# Minibinder variants against a DUF4377 domain-containing protein

The target is a DUF4377 domain-containing protein from Flavobacteriaceae.

Target sequence: MKTIFFMFLSLTALMGKPTIQDSVVEATYNGYVDEMYEFTDADGSTYGFAEIEASAAQKYDLDSTDLVGKLFRVTYKMDTAVDEEDEEYDIYVIVDLKVLE

Starting binder: HHHHTQEERRRQEELREIIRELFRELRELLREARAAVAAGEHPKVVFYQLKIIVTMGRLYQAAKQLDDPASVLRPLAALREEAREIRAAARASQ

Predicted structure:
């Protein structure tokens, strides 16, 4: 289903590159819940982003409740974090945001 | 030490109710994460693993407020091992 008429695929040229390749999803912001920025796409899939890069955070303050319910184009990457027992786990990090109409 | 006052007994009972709900949530999250691994749904795996870590942290902090923390920390350790197994399975399926 087409939910918007704009789709930024500017990072598609990086497909087939190493594992540090940006991905894009169009999703509605649900808020900062459980130490993550939570979004839901049109198919009902939930995305939890543990971190946000400073450049994206400067464009939109996701700690504000004013953005809850807004549709975004979210550009993100996979990264790793360590727990308190020094074990690695995967996270998603927001690298860019653009509010969509 | 306040563990025998009526107010302290009520606080301990409230903590146990919170802990019971957190364990119920943690078990559900573990089921969902395992299902997401089996289905190859990597964004869901990442989402549920993060919620598992947060929920385990909440259980640990609640347990520290109990008069008998071991009653929570022992079953929590078993679920933490299950979470490790799910993490390993997810990485092997990448």
């Amino acid at each position: 289903m087409k939910t918007i008429f704009f789709m930024f695929l500017s990072l598609t040229a990086l497909m087939g590159k190493p594992t540090i390749q940006d991905s894009v999803v169009e999703a509605t912001y649900n808020g900062y819940v459980d130490e993550m920025y939570e979004f839901t796409d049109a198919d009902g899939s939930t995305y939890g982003f543990a971190e946000i890069e400073a450049s994206a955070a400067q464009k939109y303050d996701l700690d504000s409740t004013d953005l809850v319910g807004k549709l975004f184009r979210v550009t993100y990457k996979m990264d790793t974090a360590v727990d308190e027992e020094d074990e690695e786990y995967d996270i998603y990090v927001i690298v860019d945001l653009k509010v969509l109409e | 030490h306040h563990h025998h006052t009526q107010e302290e007994r009520r606080r301990q009972e409230e903590l146990r109710e919170i802990i019971r709900e957190l364990f119920r949530e943690l078990r559900e999250l573990l089921r969902e994460a395992r299902a997401a691994v089996a289905a190859g749904e990597h964004p869901k795996v990442v989402f549920y693993q993060l919620k598992i870590i947060v929920t385990m942290g909440r259980l640990y902090q609640a347990a520290k407020q109990l008069d008998d923390p071991a009653s929570v920390l022992r079953p929590l350790a078993a679920l933490r091992e299950e979470a490790r197994e799910i993490r390993a399975a997810a990485r092997a399926s990448q």

All structures and binding outcomes here are computed, and none is measured.

## Tyrosine in place of Ile53

Ile53, on the binder's second helix, rests against target Tyr89. With the replacement, predicted affinity rises sharply, and this variant becomes the template for further changes.

Tyr53 keeps that contact and reaches target Asp83 and Glu87, probably because its ring covers more surface. Among other adjustments, binder Gln49 gains a hydrogen bond to the backbone of target Asp90.

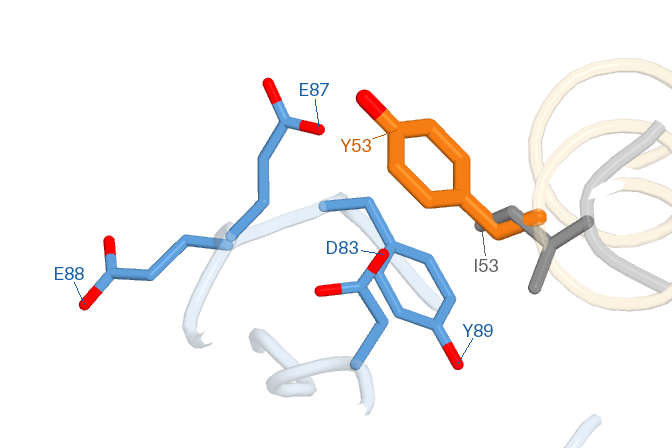
Tyrosine (orange) in place of Ile53 (gray), with target Asp83, Glu87 and Tyr89 (blue). Only one of the repeated predictions is pictured each time, with dashes for its possible hydrogen bonds; the discussion ignores those that don't recur across predictions.

## Tyrosine in place of Phe47, valine in place of Tyr53, leucine in place of Arg87

Phe47 touches target Met36, Glu38 and Thr46. Tyr53 and Arg87 both meet target Tyr89, and the arginine forms a salt bridge with target Asp90. The variant underperforms badly in silico. No reliable pose emerges; losing the ring, the charge or both may be responsible.

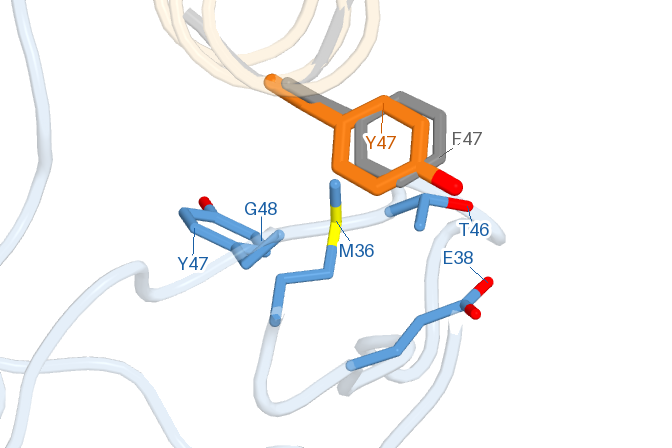
Tyrosine in place of Phe47, with target Met36, Glu38 and Thr46.

## Valine in place of Tyr53, tyrosine in place of Arg80, asparagine in place of Arg91

Tyr53 and Arg80 share target Asp83 and Glu87, while Arg91 pairs with target Asp90. Predicted affinity falls steeply, and the binder's placement becomes uncertain. Removing two positive charges opposite an acidic strand plausibly compounds the loss of Tyr53.

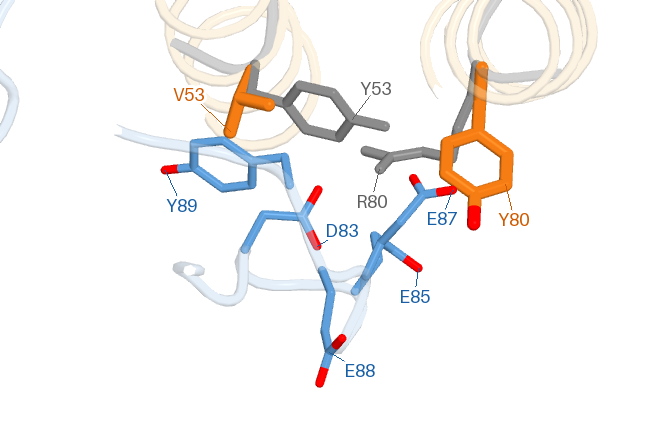
Tyrosine in place of Arg80 and valine in place of Tyr53, with target Asp83 and Glu87.

## Glutamine in place of Arg58, alanine in place of Arg80, isoleucine in place of Arg91

These arginines form salt bridges to the target: Arg58 to Asp34, Arg80 to Asp83 and Glu87, and Arg91 to Asp90. Predicted affinity is far lower, with no dependable pose. Tyr53 alone apparently cannot compensate for the missing arginines.

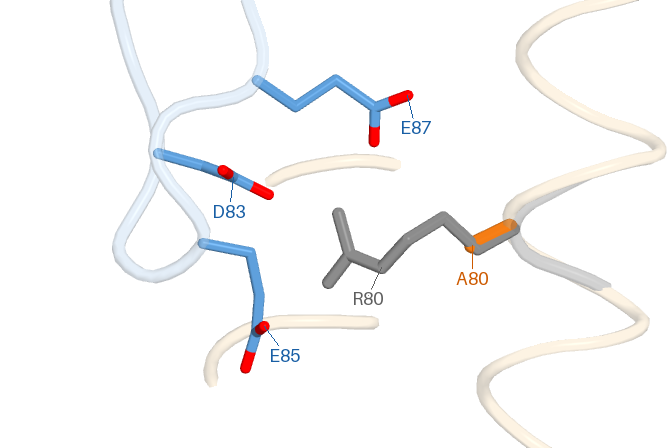
Alanine in place of Arg80, with target Asp83, Glu85 and Glu87.

## Isoleucine in place of Lys51, phenylalanine in place of Tyr53, methionine in place of Tyr60

Lys51 pairs with target Asp34, Tyr53 covers target Asp83, Glu87 and Tyr89, and Tyr60 touches target Glu85. In silico, the variant greatly underperforms the template. Its docking is unresolved, but all three replacements remove polar groups that may suit these acidic neighbors.

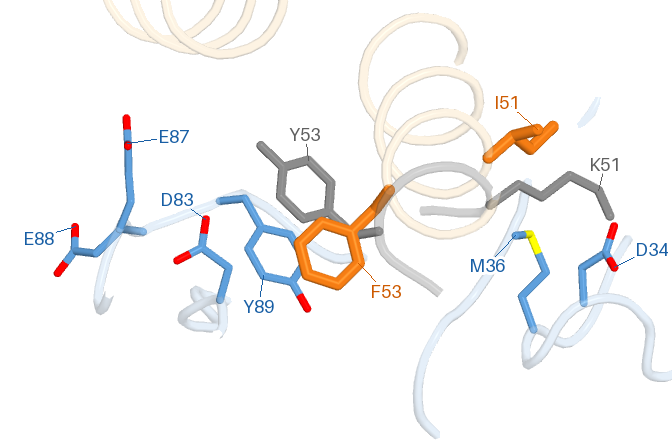
Phenylalanine in place of Tyr53 and isoleucine in place of Lys51, with target Asp34 and Tyr89.

## Leucine in place of Arg80

From the binder's third helix, Arg80 bridges target Asp83 and Glu87 and touches Glu85. Predicted affinity falls sharply, leaving no trustworthy pose. This single replacement suggests that the acidic cluster needs a long, positively charged partner.

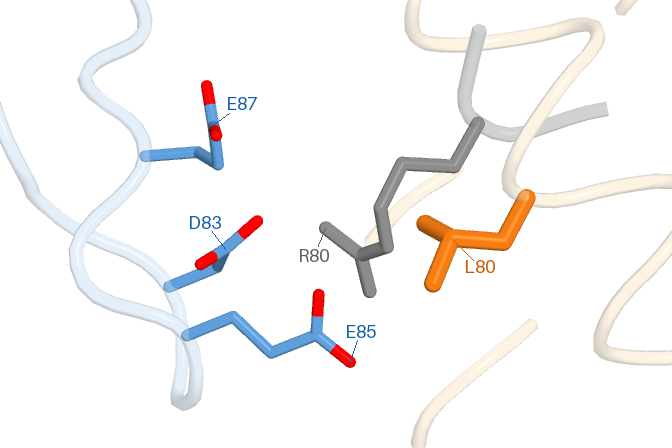
Leucine in place of Arg80, with target Asp83, Glu85 and Glu87.

## Tyrosine in place of Phe47

Phe47 lies against target Met36, Glu38 and Thr46. Predicted affinity is essentially unchanged, so the template stays. The tyrosine hydrogen-bonds to target Glu38, a gain perhaps offset by the cost of displacing water.

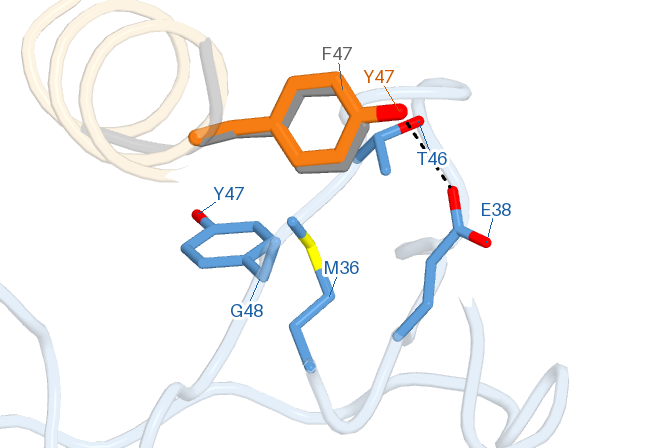
Tyrosine in place of Phe47, with target Met36, Glu38 and Thr46.

## Glycine in place of Leu50, isoleucine in place of Tyr53, alanine in place of Arg58

Leu50 contacts target Met36 and Ala50, Tyr53 covers the patch around target Tyr89, and Arg58 pairs with target Asp34. The variant has much lower predicted affinity and no settled pose. It reverses the earlier gain at position 53, and glycine may also weaken the helix.

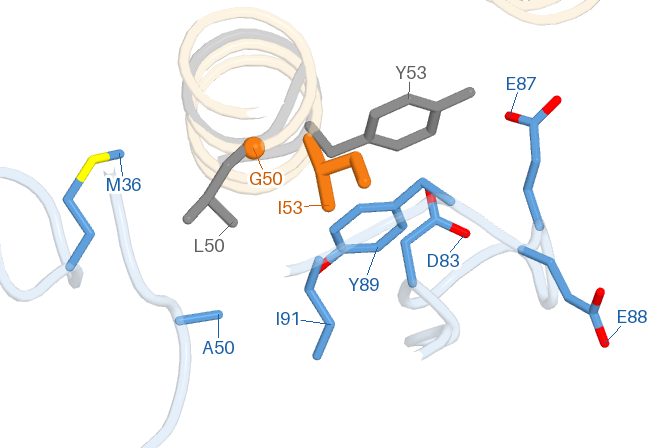
Isoleucine in place of Tyr53 and glycine in place of Leu50, with target Met36 and Tyr89.

## Lysine in place of Phe47, glutamate in place of Gln49, histidine in place of Tyr53

Phe47 leans on target Met36, Gln49 bonds to the backbone of target Asp90, and Tyr53 meets target Tyr89. Predicted affinity falls far below the template's. The complex cannot be modelled reliably; reduced packing and repulsion between the new glutamate and target Asp90 are possible causes.

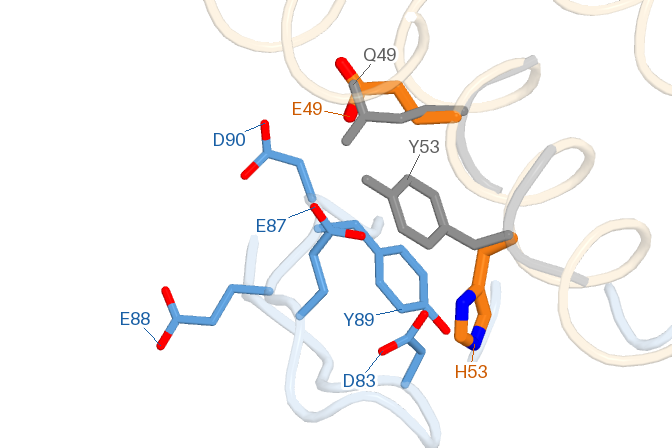
Histidine in place of Tyr53 and glutamate in place of Gln49, with target Tyr89 and Asp90.

## Leucine in place of Lys44

Lys44 only grazes target Thr46. The variant underperforms severely in silico and lacks a reliable pose. So slight a contact does not explain the drop.

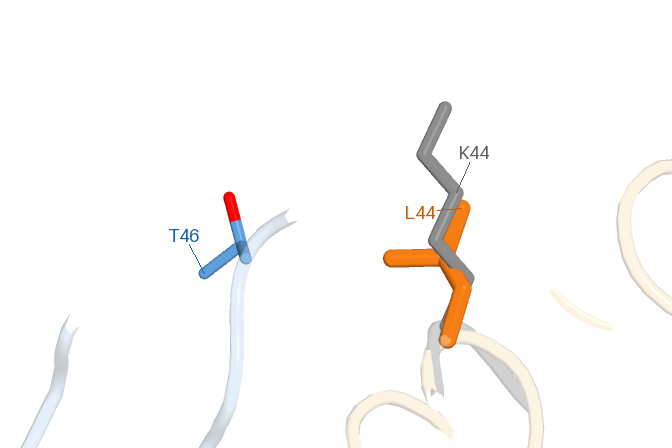
Leucine in place of Lys44, with target Thr46.

## Isoleucine in place of Val46, tyrosine in place of Phe47, leucine in place of Gln94

Val46 sits against target Ile91 and Tyr92, Phe47 against target Met36, Glu38 and Thr46, and Gln94 has no consistent partner. Predicted affinity rises, making this the new template.

Ile46 adds target Asp90 to its contacts, Leu94 reaches target Met78, and Tyr47 retains target Met36 and Thr46. Since Tyr47 alone is neutral, the added aliphatic packing may be what helps, although neither of those replacements is isolated.

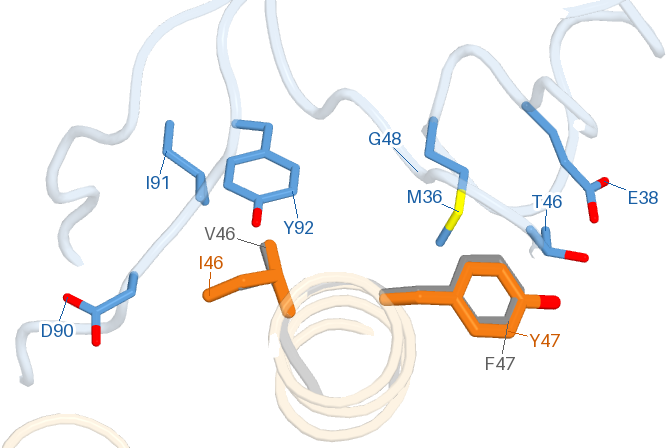
Tyrosine in place of Phe47 and isoleucine in place of Val46, with target Met36, Asp90 and Ile91.

## Methionine in place of Tyr53, lysine in place of Gly57, glycine in place of Arg87

In this template, Tyr53 hydrogen-bonds to target Glu87, Gly57 brushes target Glu84, and Arg87 bridges target Glu88 and Asp90. Predicted affinity is lower.

Met53 keeps target Asp83 and Tyr89 but misses Glu87, and Gly87 makes no lasting contact. These losses seem to outweigh a new salt bridge from Lys57 to target Glu35.

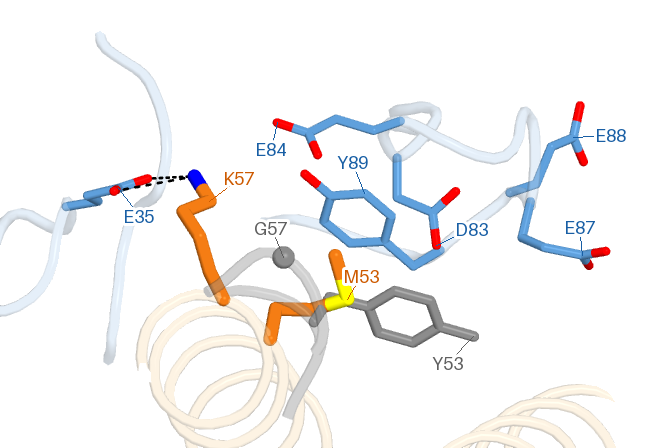
Methionine in place of Tyr53 and lysine in place of Gly57, with target Glu35, Glu87 and Tyr89.

## Valine in place of Ile46, leucine in place of Tyr60, phenylalanine in place of Leu94

Ile46 touches target Asp90, Ile91 and Tyr92, Tyr60 hydrogen-bonds to target Glu85, and Leu94 meets target Met78. Predicted affinity holds about level, and the template is kept.

These positions lose the Asp90 and Met78 contacts and the hydrogen bond, though Leu60 still touches target Glu84 and Glu85. None of the lost interactions appears essential, which weakens the packing explanation for the previous gain.

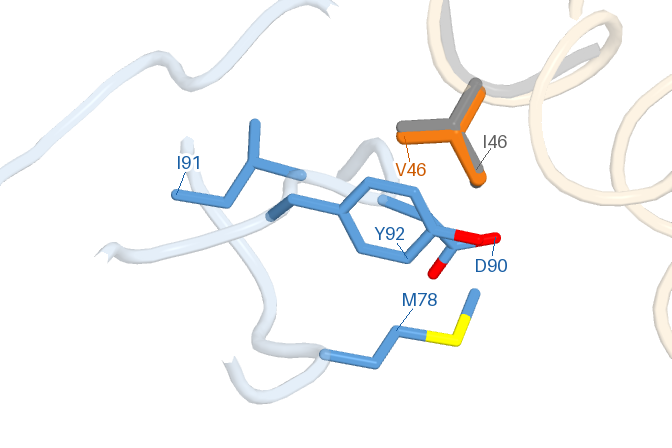
Valine in place of Ile46, with target Asp90, Ile91 and Tyr92.

## Phenylalanine in place of Pro43, arginine in place of Tyr47, histidine in place of Tyr60

Pro43 rests on target Tyr47, the binder's own Tyr47 on target Met36 and Thr46, and Tyr60 on target Glu84 and Glu85. Predicted affinity falls heavily.

The binder shifts: Arg47 now meets target Asp83 and Tyr89, His60 meets target Asp43 and Ser45, and Phe43 has no stable partner. Salt bridges from binder Lys51 and Arg80 break, suggesting that the replaced residues together help hold the original alignment.

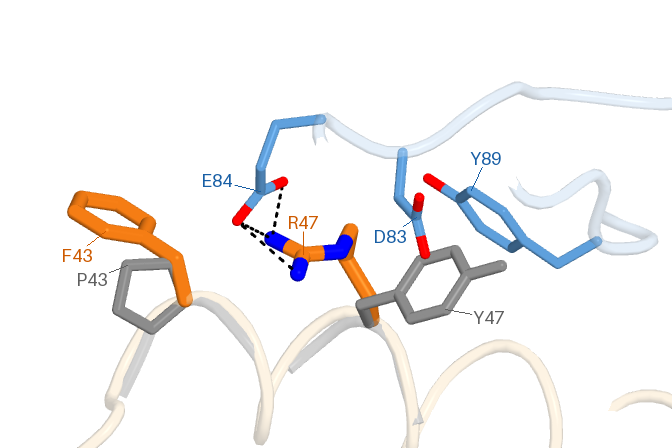
Arginine in place of Tyr47 and phenylalanine in place of Pro43, with target Asp83 and Tyr89.

## Serine in place of Leu50, tyrosine in place of Arg58, tyrosine in place of Arg91

Leu50 contacts target Met36 and Ala50, while the arginines pair with target Asp34 and Asp90. The variant underperforms by a wide margin in silico.

Ser50 and Tyr91 hydrogen-bond to target Asp90, and Tyr58 to target Glu35. Those bonds probably cannot repay the lost salt bridges and hydrophobic bulk.

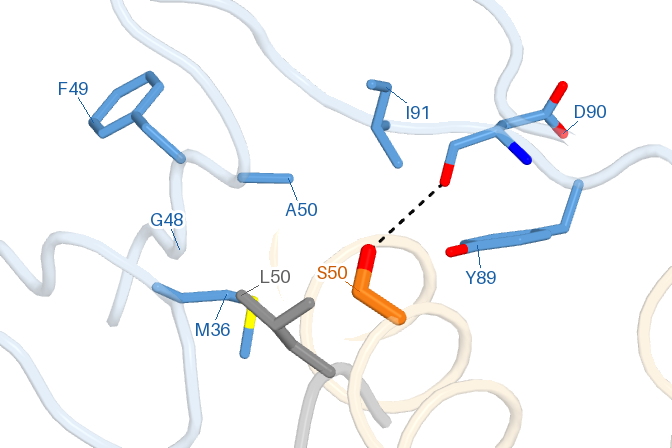
Serine in place of Leu50, with target Met36, Ala50 and Asp90.

## Leucine in place of Lys44

In the current template, Lys44 has no persistent target contact. Predicted affinity barely moves, and the template stands. Leu44 just brushes target Thr46. Its effect apparently depends on the surrounding sequence, in a way the contacts do not explain.

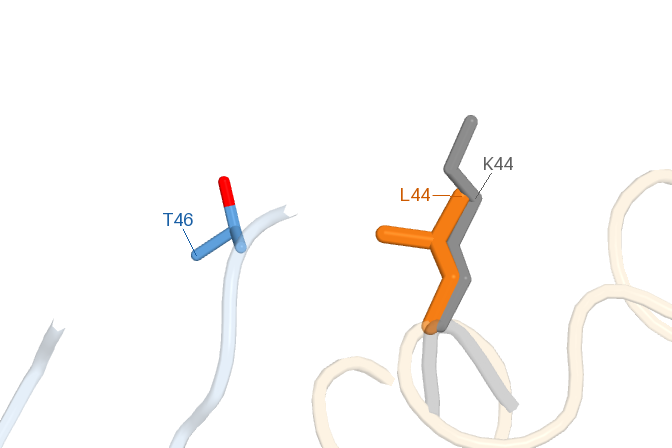
Leucine in place of Lys44, with target Thr46.

## Leucine in place of Lys44, tyrosine in place of Leu50, arginine in place of Val54

Lys44 lacks a regular target partner, Leu50 touches target Met36 and Ala50, and Val54 touches target Glu35. This variant outperforms the template in silico, and all three replacements are kept.

Tyr50 retains leucine's contacts, extends to target Tyr89 and Ile91, and hydrogen-bonds to the backbone of target Glu35, whose side chain forms a salt bridge with Arg54. With Leu44 neutral on this template, the gain likely comes from fuller packing, the new charge pair or both.

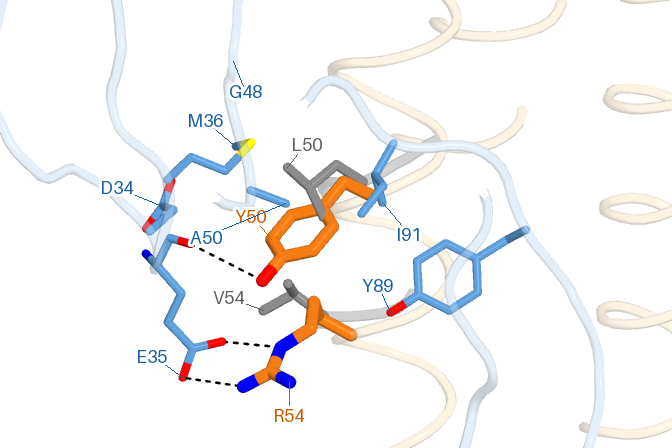
Tyrosine in place of Leu50 and arginine in place of Val54, with target Glu35, Met36 and Tyr89.

## Final design

The last variant is the best overall, with predicted affinity far higher than the starting binder's. It carries Leu44, Ile46, Tyr47, Tyr50, Tyr53, Arg54 and Leu94.

Final binder: HHHHTQEERRRQEELREIIRELFRELRELLREARAAVAAGEHPLVIYYQYKIYRTMGRLYQAAKQLDDPASVLRPLAALREEAREIRAAARASL

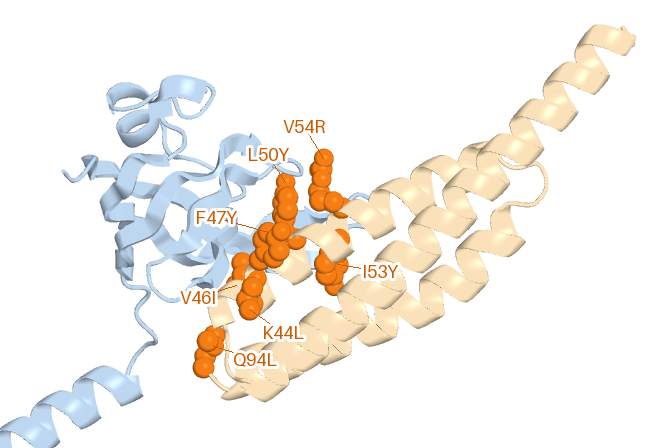
The final complex, with the target pale blue, the binder pale orange and the changed side chains as orange spheres.

## What the predictions favor

The predictions favor large side chains along the binder's second helix, covering target Met36, Tyr89 and Ile91. Tyrosine at binder position 53 has the clearest support, and tyrosine at 50, tested alongside Arg54, also combines packing with a hydrogen bond. Position 47 accepts phenylalanine or tyrosine, position 46 valine or isoleucine, and Gln49 supplies a bond to the target's backbone.

Around this patch, the acidic target is best matched by positive charge: binder Lys51 opposite Asp34, Arg54 opposite Glu35, Arg80 and Arg84 opposite Glu87, and Arg87 and Arg91 opposite Asp90. Of these, only Arg80 is tested alone.

The modelled losses argue against neutralizing that border, especially Arg80. Less directly, the combined replacements argue against giving up Tyr53, shrinking position 50 or putting charged residues at 47 and 49.